Engineer: The target is a Nocardia protein containing a large ribosomal subunit protein bL12 C-terminal domain.

Target sequence: MFGDRNLERRIDLLNYKLDLIIKHLGIQDADAVVLNKSSGSYSVDLTEVGELMAQGKKIQAIKRYRELTGLGLKDAKDAVETRWR

Starting minibinder, 92 residues: PSKEEKIANMKEVISIAEKLLSGKENPTDSEIDSYISILEAIDDESAAFWVDELINALEMLKAAGGVMSERIRGDMEAGISGLNEMIAELEA

Predicted starting complex, target first:
């Protein structure tokens, strides 16, 4: 279906590059501005992540959390382990 | 793959990440591409998530000119932690 490399990897690379630029410029809370700019409309629904954790499917939960949030592996793994321990 | 083969595959992914984390010099694009090729050759669904995550970290590292950022280091360390947890479960 896709003729290029994994689309998810390309998106992660773009986010990483943006993080480097944001850090260089000294901008704080850029994700809060982008993700939570409008109340409720851009909120992340984590119901599926919680359901996966309740089933003992931690890897799938981390993967879904990354897909929904755009966070890197460390932040996503930490968040999943903290919220649904 | 057998339990022993799954563990060997997971340890191979850990070994690559540990080499990159402990490296004295920034890897070249060619060295990064070589690691990606090795990872892509691992045919093991049990390791697939972690293989994909390490390849993603390697792509970020290549885009950064081989400079290990805290984001890249953290992602590699999280992968090592996750794989060690899986190995411990398999060995229990």
């Amino acid at each position: 279906m896709f003729g290029d490399r994994n689309l998810e990897r390309r998106i992660d690379l773009l986010n990483y590059k943006l993080d480097l630029i944001i850090k260089h410029l000294g901008i704080q809370d850029a994700d809060a501005v982008v993700l939570n700019k409008s109340s409720g409309s851009y909120s992340v629904d984590l119901t599926e992540v919680g359901e996966l954790m309740a089933q003992g499917k931690k890897i799938q939960a981390i993967k879904r959390y990354r897909e929904l949030t755009g966070l890197g592996l460390k932040d996503a793994k930490d968040a999943v382990e903290t919220r649904w321990r | 793959p057998s339990k022993e083969e799954k563990i060997a595959n997971m340890k191979e992914v850990i070994s690559i990440a540990e080499k990159l984390l402990s490296g004295k010099e920034n890897p070249t694009d060619s060295e990064i591409d070589s690691y990606i090729s090795i990872l892509e050759a691992i045919d093991d669904e049990s390791a697939a998530f972690w293989v994909d995550e390490l390849i993603n970290a390697l792509e970020m590292l290549k885009a950064a000119g081989g400079v290990m950022s805290e984001r890249i280091r953290g992602d590699m360390e999280a992968g090592i932690s996750g794989l060690n947890e899986m190995i411990a479960e398999l060995e229990a």

How does the binder sit?

Analyst: Every structure and binding outcome here is computed, not measured in an assay. The binder mainly uses helices 3 and 4. Its Phe49 and Trp50 cover target Ile59 and Leu73, while its Asp75 and Ala78 meet target Leu73 and Lys74. Along another target helix, binder Asp52 pairs with Arg9, Asn56 hydrogen-bonds to Asp12, and Met60 lies against Leu13 and Tyr16.

Engineer: What does S69D do, in the loop between those binder helices?

Analyst: Predicted affinity rises. Binder Ser69 hydrogen-bonds to target Tyr16, and aspartate keeps that bond while also resting against the tyrosine. The closer fit may explain the gain. This becomes the working design.

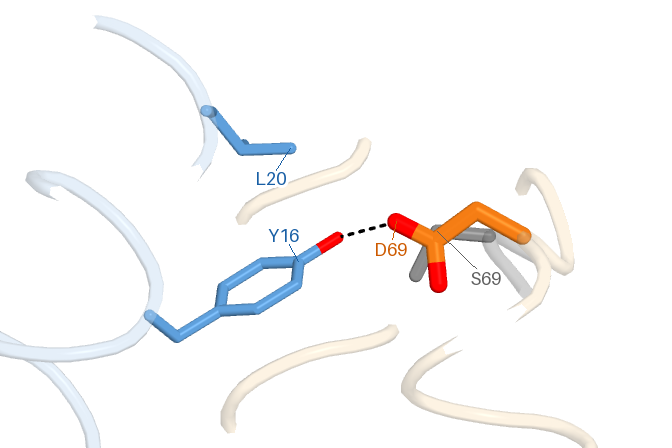
S69D beside target Tyr16 and Leu20, with the old side chain gray, the new one orange and target residues blue. Throughout, dashed lines are the polar contacts of just the one model drawn; the discussion ignores those that don't recur across predictions.

Engineer: What about F49D in helix 3 with D75N in helix 4?

Analyst: The pair underperforms badly in silico. Binder Phe49 lies against target Ile59, Ile62, Lys63 and Leu73, and binder Asp75 hydrogen-bonds to the target backbone at Leu73 and Lys74. The variant cannot be placed reliably. Putting a charge in a greasy patch or weakening those bonds could each be responsible.

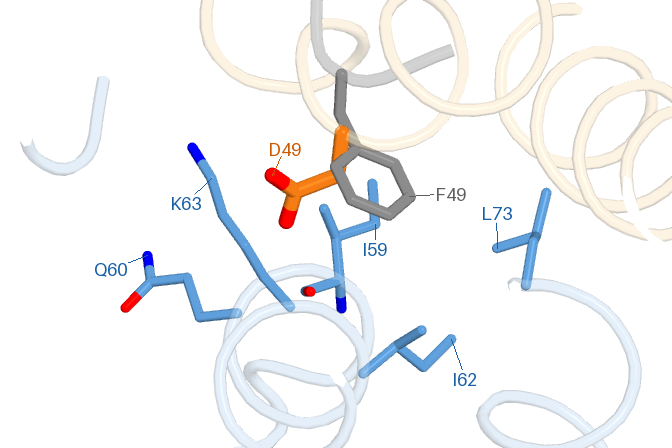
F49D, overlaid on the earlier pose, with target Ile59, Gln60, Ile62, Lys63 and Leu73.

Engineer: And A78L, in helix 4?

Analyst: It is a far poorer predicted binder. Binder Ala78 tucks its methyl group against target Leu73 and Lys74, whereas leucine yields no trustworthy binding arrangement. I infer that there is little room here.

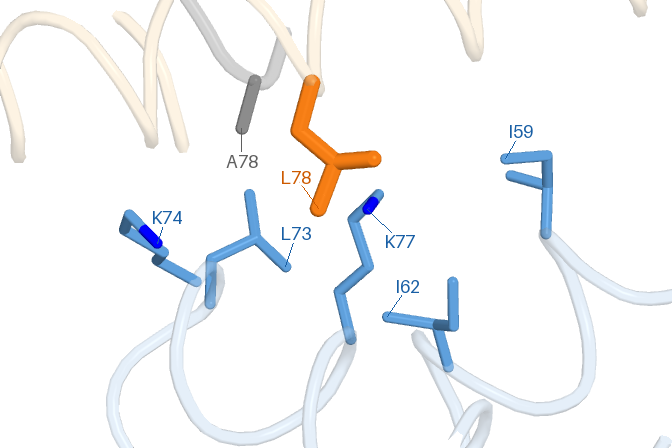
A78L with target Ile59, Ile62, Leu73, Lys74 and Lys77.

Engineer: How does the trial of E53N and A63F, both in helix 3, fare?

Analyst: It is superior by the score, and both swaps join S69D in the working design. Binder Asn53 trades glutamate's salt bridge with target Arg66 for a hydrogen bond and still touches Leu73. Binder Ala63 only grazes target Leu13 and Lys17, while phenylalanine spreads across Tyr16, Lys17 and Leu20. Binder Glu40 also gains a salt bridge to target Arg9. Burying more nonpolar surface plausibly helps, but neither swap can take the credit alone.

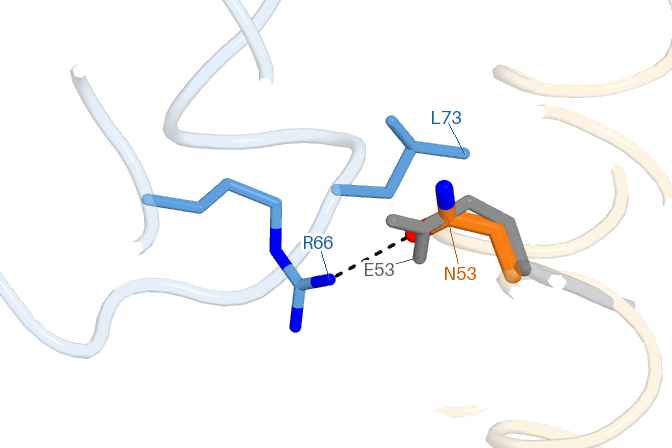
E53N with target Arg66 and Leu73.

Engineer: What happens with R71I in helix 4?

Analyst: Predicted affinity falls. Binder Arg71 leans on target Tyr16 and pairs with Asp19, though it sits near the target's positive Arg66. Isoleucine touches target Tyr16 and Lys23 but cannot form the salt bridge, which seems to be worth more than relief from the repulsion.

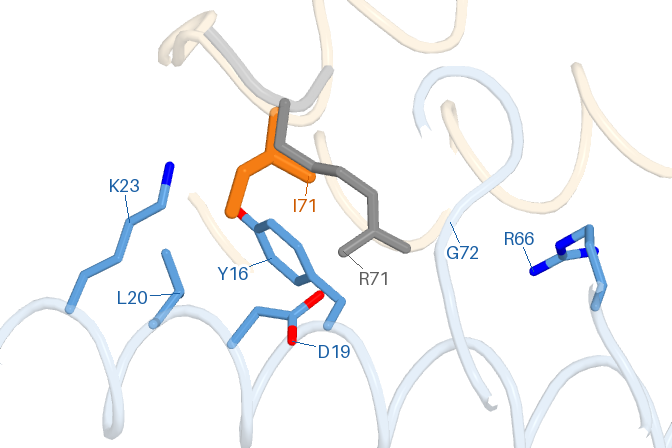
R71I with target Tyr16, Asp19, Leu20, Lys23, Arg66 and Gly72.

Engineer: Back in the loop, what does D69M do?

Analyst: It is far inferior by the score. Binder Asp69 hydrogen-bonds to target Tyr16, while methionine finds no lasting partner. Contacts shift elsewhere too: target Arg9 loses binder Glu40 and Ile55 and gains binder Glu59. A short hydrogen-bonding residue in this loop may help hold the binder in register.

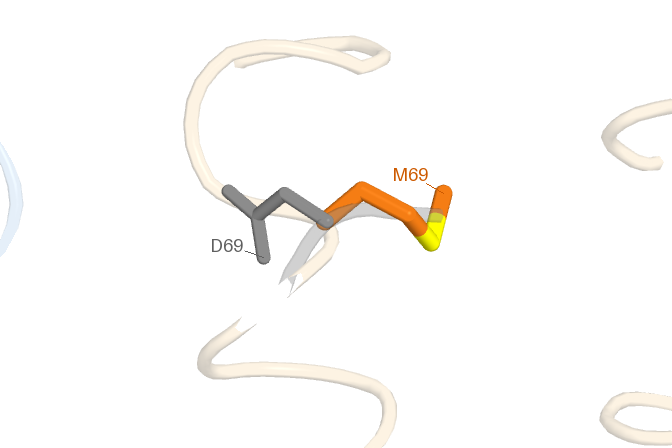
D69M, with the old binder overlaid on the new pose and no target residue near enough to draw.

Engineer: And W50M with F63E, both in helix 3?

Analyst: That combination underperforms in silico. Binder Trp50 covers target Ile59 and Leu73, which methionine only brushes. Binder Glu63 forms a salt bridge with target Lys17 but gives up the ring's contacts with Tyr16 and Leu20. Both swaps shed nonpolar contact, and the new charge pair apparently cannot compensate.

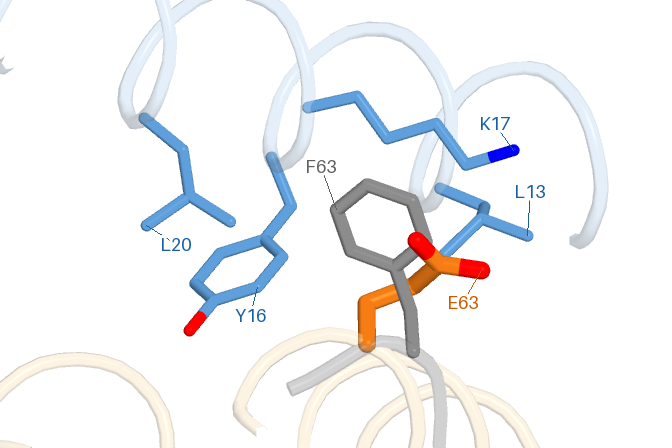
F63E with target Leu13, Tyr16, Lys17 and Leu20.

Engineer: What about changing the ring with F49W?

Analyst: The result is a poorer predicted binder. Tryptophan meets the same target residues as phenylalanine, Ile59, Ile62, Lys63 and Leu73, while binder Asp75 loses touch with target Gly72. The larger ring may nudge the interface, but the contacts offer little explanation.

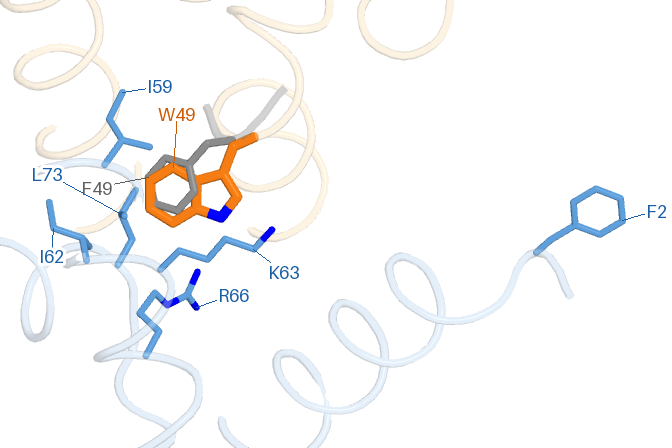
F49W with target Phe2, Ile59, Ile62, Lys63, Arg66 and Leu73.

Engineer: How does A78I compare with the working design?

Analyst: Predicted affinity falls sharply. Isoleucine keeps alanine's contacts with target Leu73 and Lys74 and adds Lys77, but binder Phe49 slips off target Ile59 and Ile62 toward Glu67. The added bulk seems to push the binder out of its hydrophobic seat, so an extra local contact can carry a cost elsewhere.

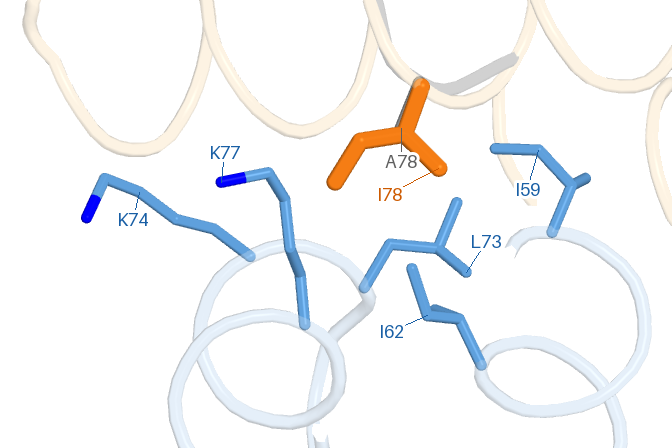
A78I, with the old binder overlaid on the new pose, beside target Ile59, Ile62, Leu73, Lys74 and Lys77.

Engineer: And D69F together with A78T?

Analyst: This variant is much inferior by the score. Binder Asp69 bonds to target Tyr16 and binder Ala78 fits against target Leu73 and Lys74, but their replacements leave the complex too uncertain to read. Phenylalanine cannot make that hydrogen bond, and threonine adds a branch where space seems tight. Either could matter.

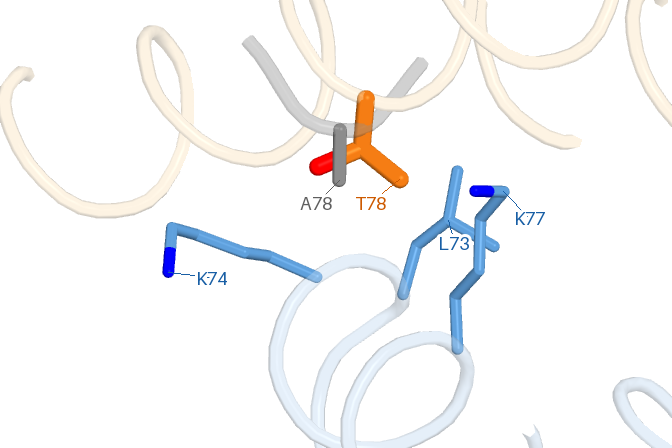
A78T with target Leu73, Lys74 and Lys77.

Engineer: What does the trial of F63Y with A78G give?

Analyst: It gives a poorer predicted binder. Binder Tyr63 retains target Tyr16 and Lys17 but exchanges Leu20 for Leu13. Without alanine's methyl, binder Gly78 only skims target Leu73, Lys74 and Lys77, and binder Asp75 loses its bond to the Lys74 backbone. Glycine may leave a gap or loosen the helix, though its effect is not isolated.

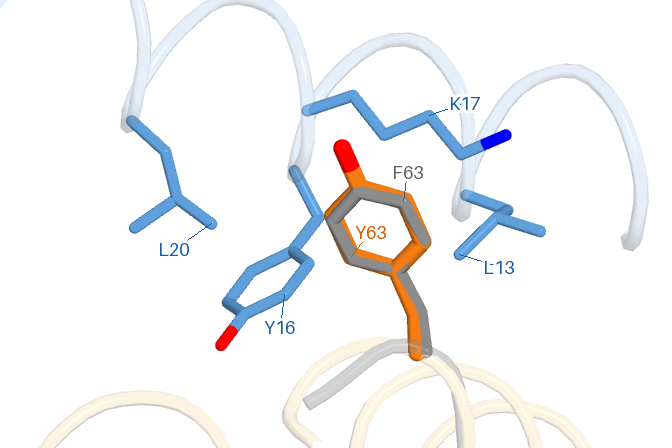
F63Y with target Leu13, Tyr16, Lys17 and Leu20.

Engineer: What about D75A alone?

Analyst: It underperforms by a wide margin in silico. Binder Asp75 nestles against target Gly72 and Leu73 and hydrogen-bonds to the backbone of Leu73 and Lys74, whereas alanine hardly reaches them. A carboxylate suits the exposed backbone amides at the start of a helix, which probably makes this aspartate an anchor.

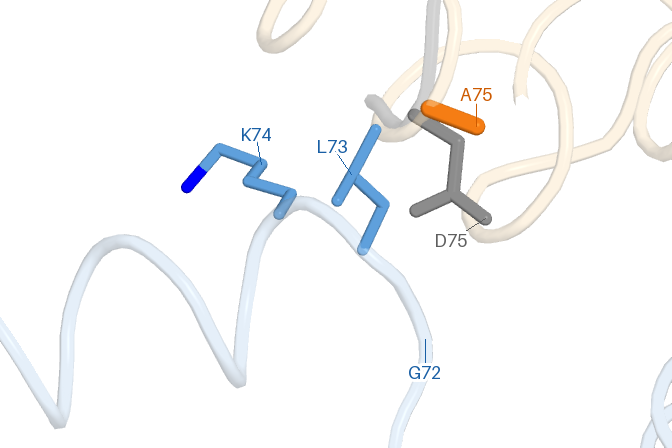
D75A with target Gly72, Leu73 and Lys74.

Engineer: And N56S, in helix 3?

Analyst: It outperforms the working design in silico and is carried forward. Binder Asn56 touches target Arg9 and Asp12 and hydrogen-bonds to the latter. Serine keeps the bond and contact with Asp12 but no longer presses on Arg9. It may supply the same polar link with less crowding.

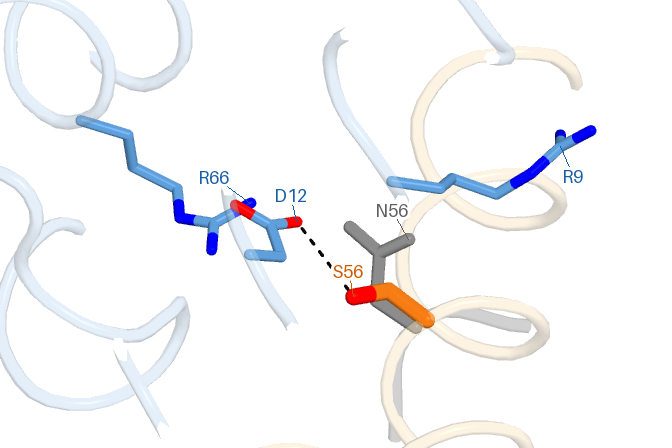
N56S with target Arg9, Asp12 and Arg66.

Engineer: What does D33N do in helix 2?

Analyst: Predicted affinity is essentially unchanged, so the swap is not kept. Neither residue at binder position 33 makes a stable contact with the target, which probably explains why its charge matters little.

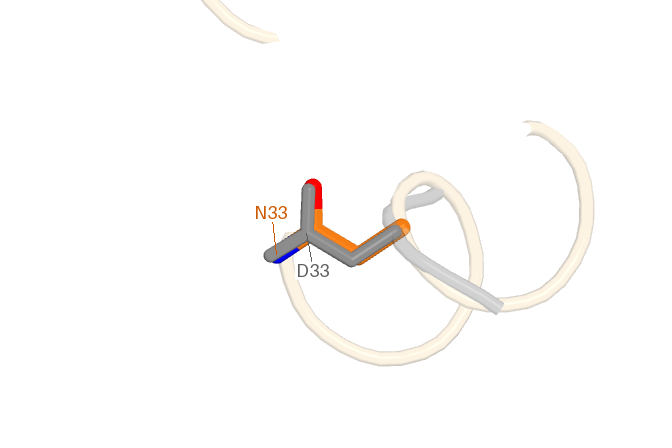
D33N, with no target residue near enough to draw.

Engineer: How about G79A in helix 4?

Analyst: It is about level by the score, and the glycine stays. Both residues only graze target Leu73. Binder Ser81 gains a hydrogen bond to target Lys77, with no evident benefit.

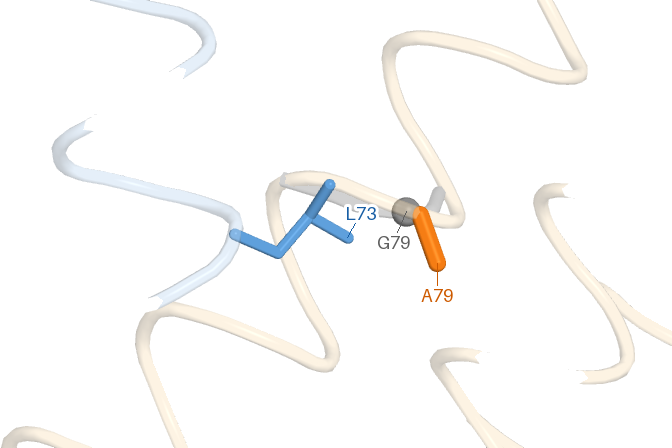
G79A with target Leu73.

Engineer: And A47V in helix 3?

Analyst: The two designs perform alike in silico, so the working design stands. Neither alanine nor valine at binder position 47 engages the target consistently, and the added bulk appears to be tolerated.

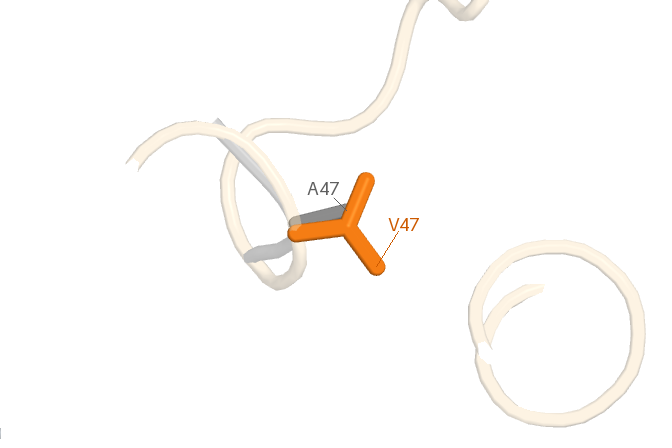
A47V, with no target residue close enough to show.

Engineer: What happens with A78Y?

Analyst: Predicted affinity falls steeply. Alanine's fit against target Leu73 and Lys74 gives way to a complex with no dependable orientation. Together with leucine and isoleucine, tyrosine suggests a size limit at binder position 78, whether the side chain is aliphatic or aromatic.

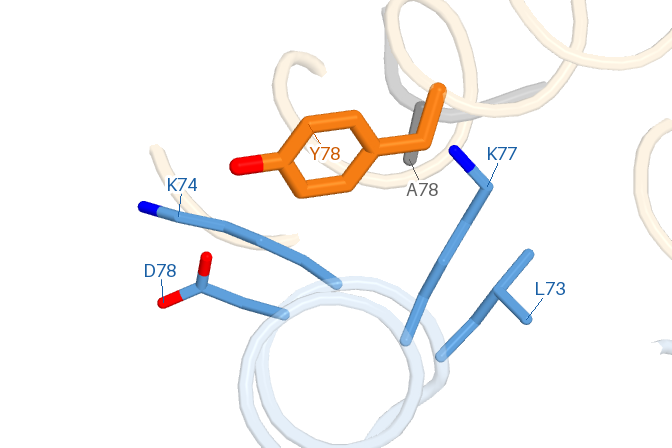
A78Y with target Leu73, Lys74, Lys77 and Asp78.

Engineer: What about S81E, further along helix 4?

Analyst: It is a comparable predicted binder and is not adopted. Binder Ser81 scarcely reaches target Lys77, while glutamate forms a salt bridge with it. The attraction may be offset by the cost of shedding water and fixing two flexible side chains in place.

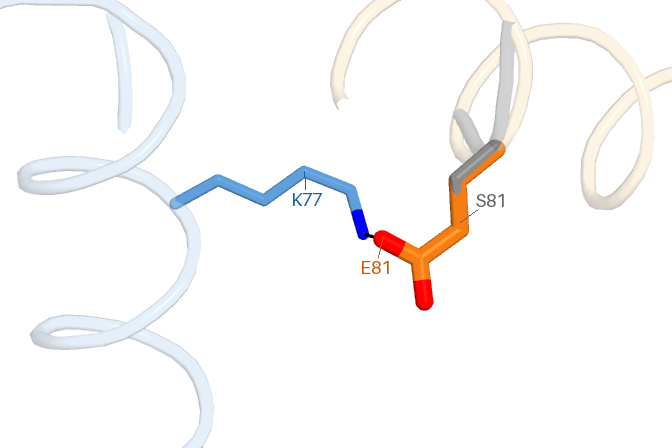
S81E with target Lys77.

Engineer: And I55V with M60R, both in helix 3?

Analyst: The pair is far inferior by the score. Binder Val55 touches target Arg9, as isoleucine does. Binder Arg60 keeps methionine's contact with target Tyr16 and pairs with Asp12, but it approaches the target's positive Arg66, and binder Ser56 loses its bond to Asp12. Repulsion and competition for Asp12 are plausible causes, though the valine may contribute.

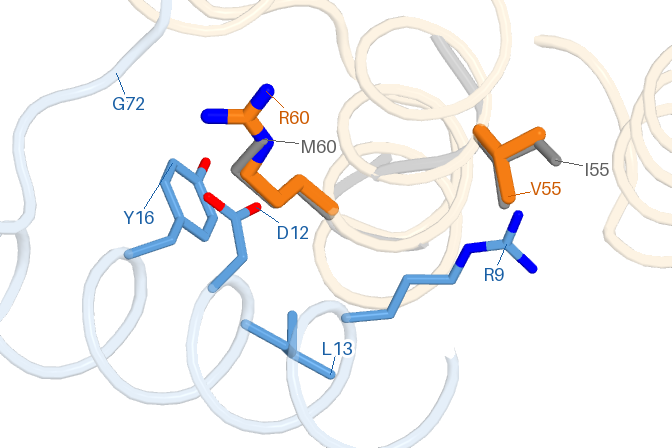
M60R and I55V with target Arg9, Asp12, Leu13, Tyr16 and Gly72.

Engineer: Which design comes out best overall?

Analyst: The one carrying E53N, N56S, A63F and S69D. It is a far better predicted binder than the start, and its interface is modelled with confidence.

Final sequence: PSKEEKIANMKEVISIAEKLLSGKENPTDSEIDSYISILEAIDDESAAFWVDNLISALEMLKFAGGVMDERIRGDMEAGISGLNEMIAELEA

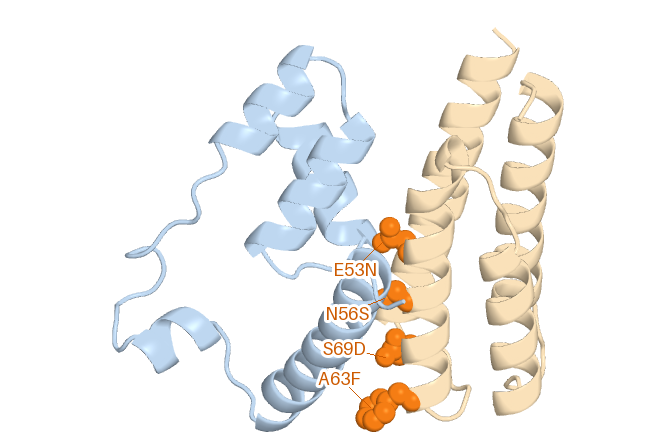
The final complex, with the target pale blue, the binder pale orange and side chains that differ from the start as orange spheres.

Engineer: So what does this target want from a binder?

Analyst: The predictions favor covering two patches. Around target Ile59 and Leu73, they favor phenylalanine over tryptophan at binder position 49, with Trp50 beside it, Asp75 to bond to the target backbone, and a small alanine at 78.

Along the target helix bearing Asp12 and Tyr16, they favor binder Ser56 and Asp69 as compact hydrogen-bond partners, and Arg71 to pair with target Asp19. Binder Met60 and Phe63 supply nonpolar contact there, and Asn53 bonds to target Arg66, although the evidence for these three and for Trp50 comes only from paired swaps.

They disfavor bulk at binder position 78 and nonpolar replacements at 69, 71 or 75. Less certainly, they disfavor charges at 49, 60 or 63. A new salt bridge alone need not raise predicted affinity, so preserve the close fit and the anchoring hydrogen bonds first.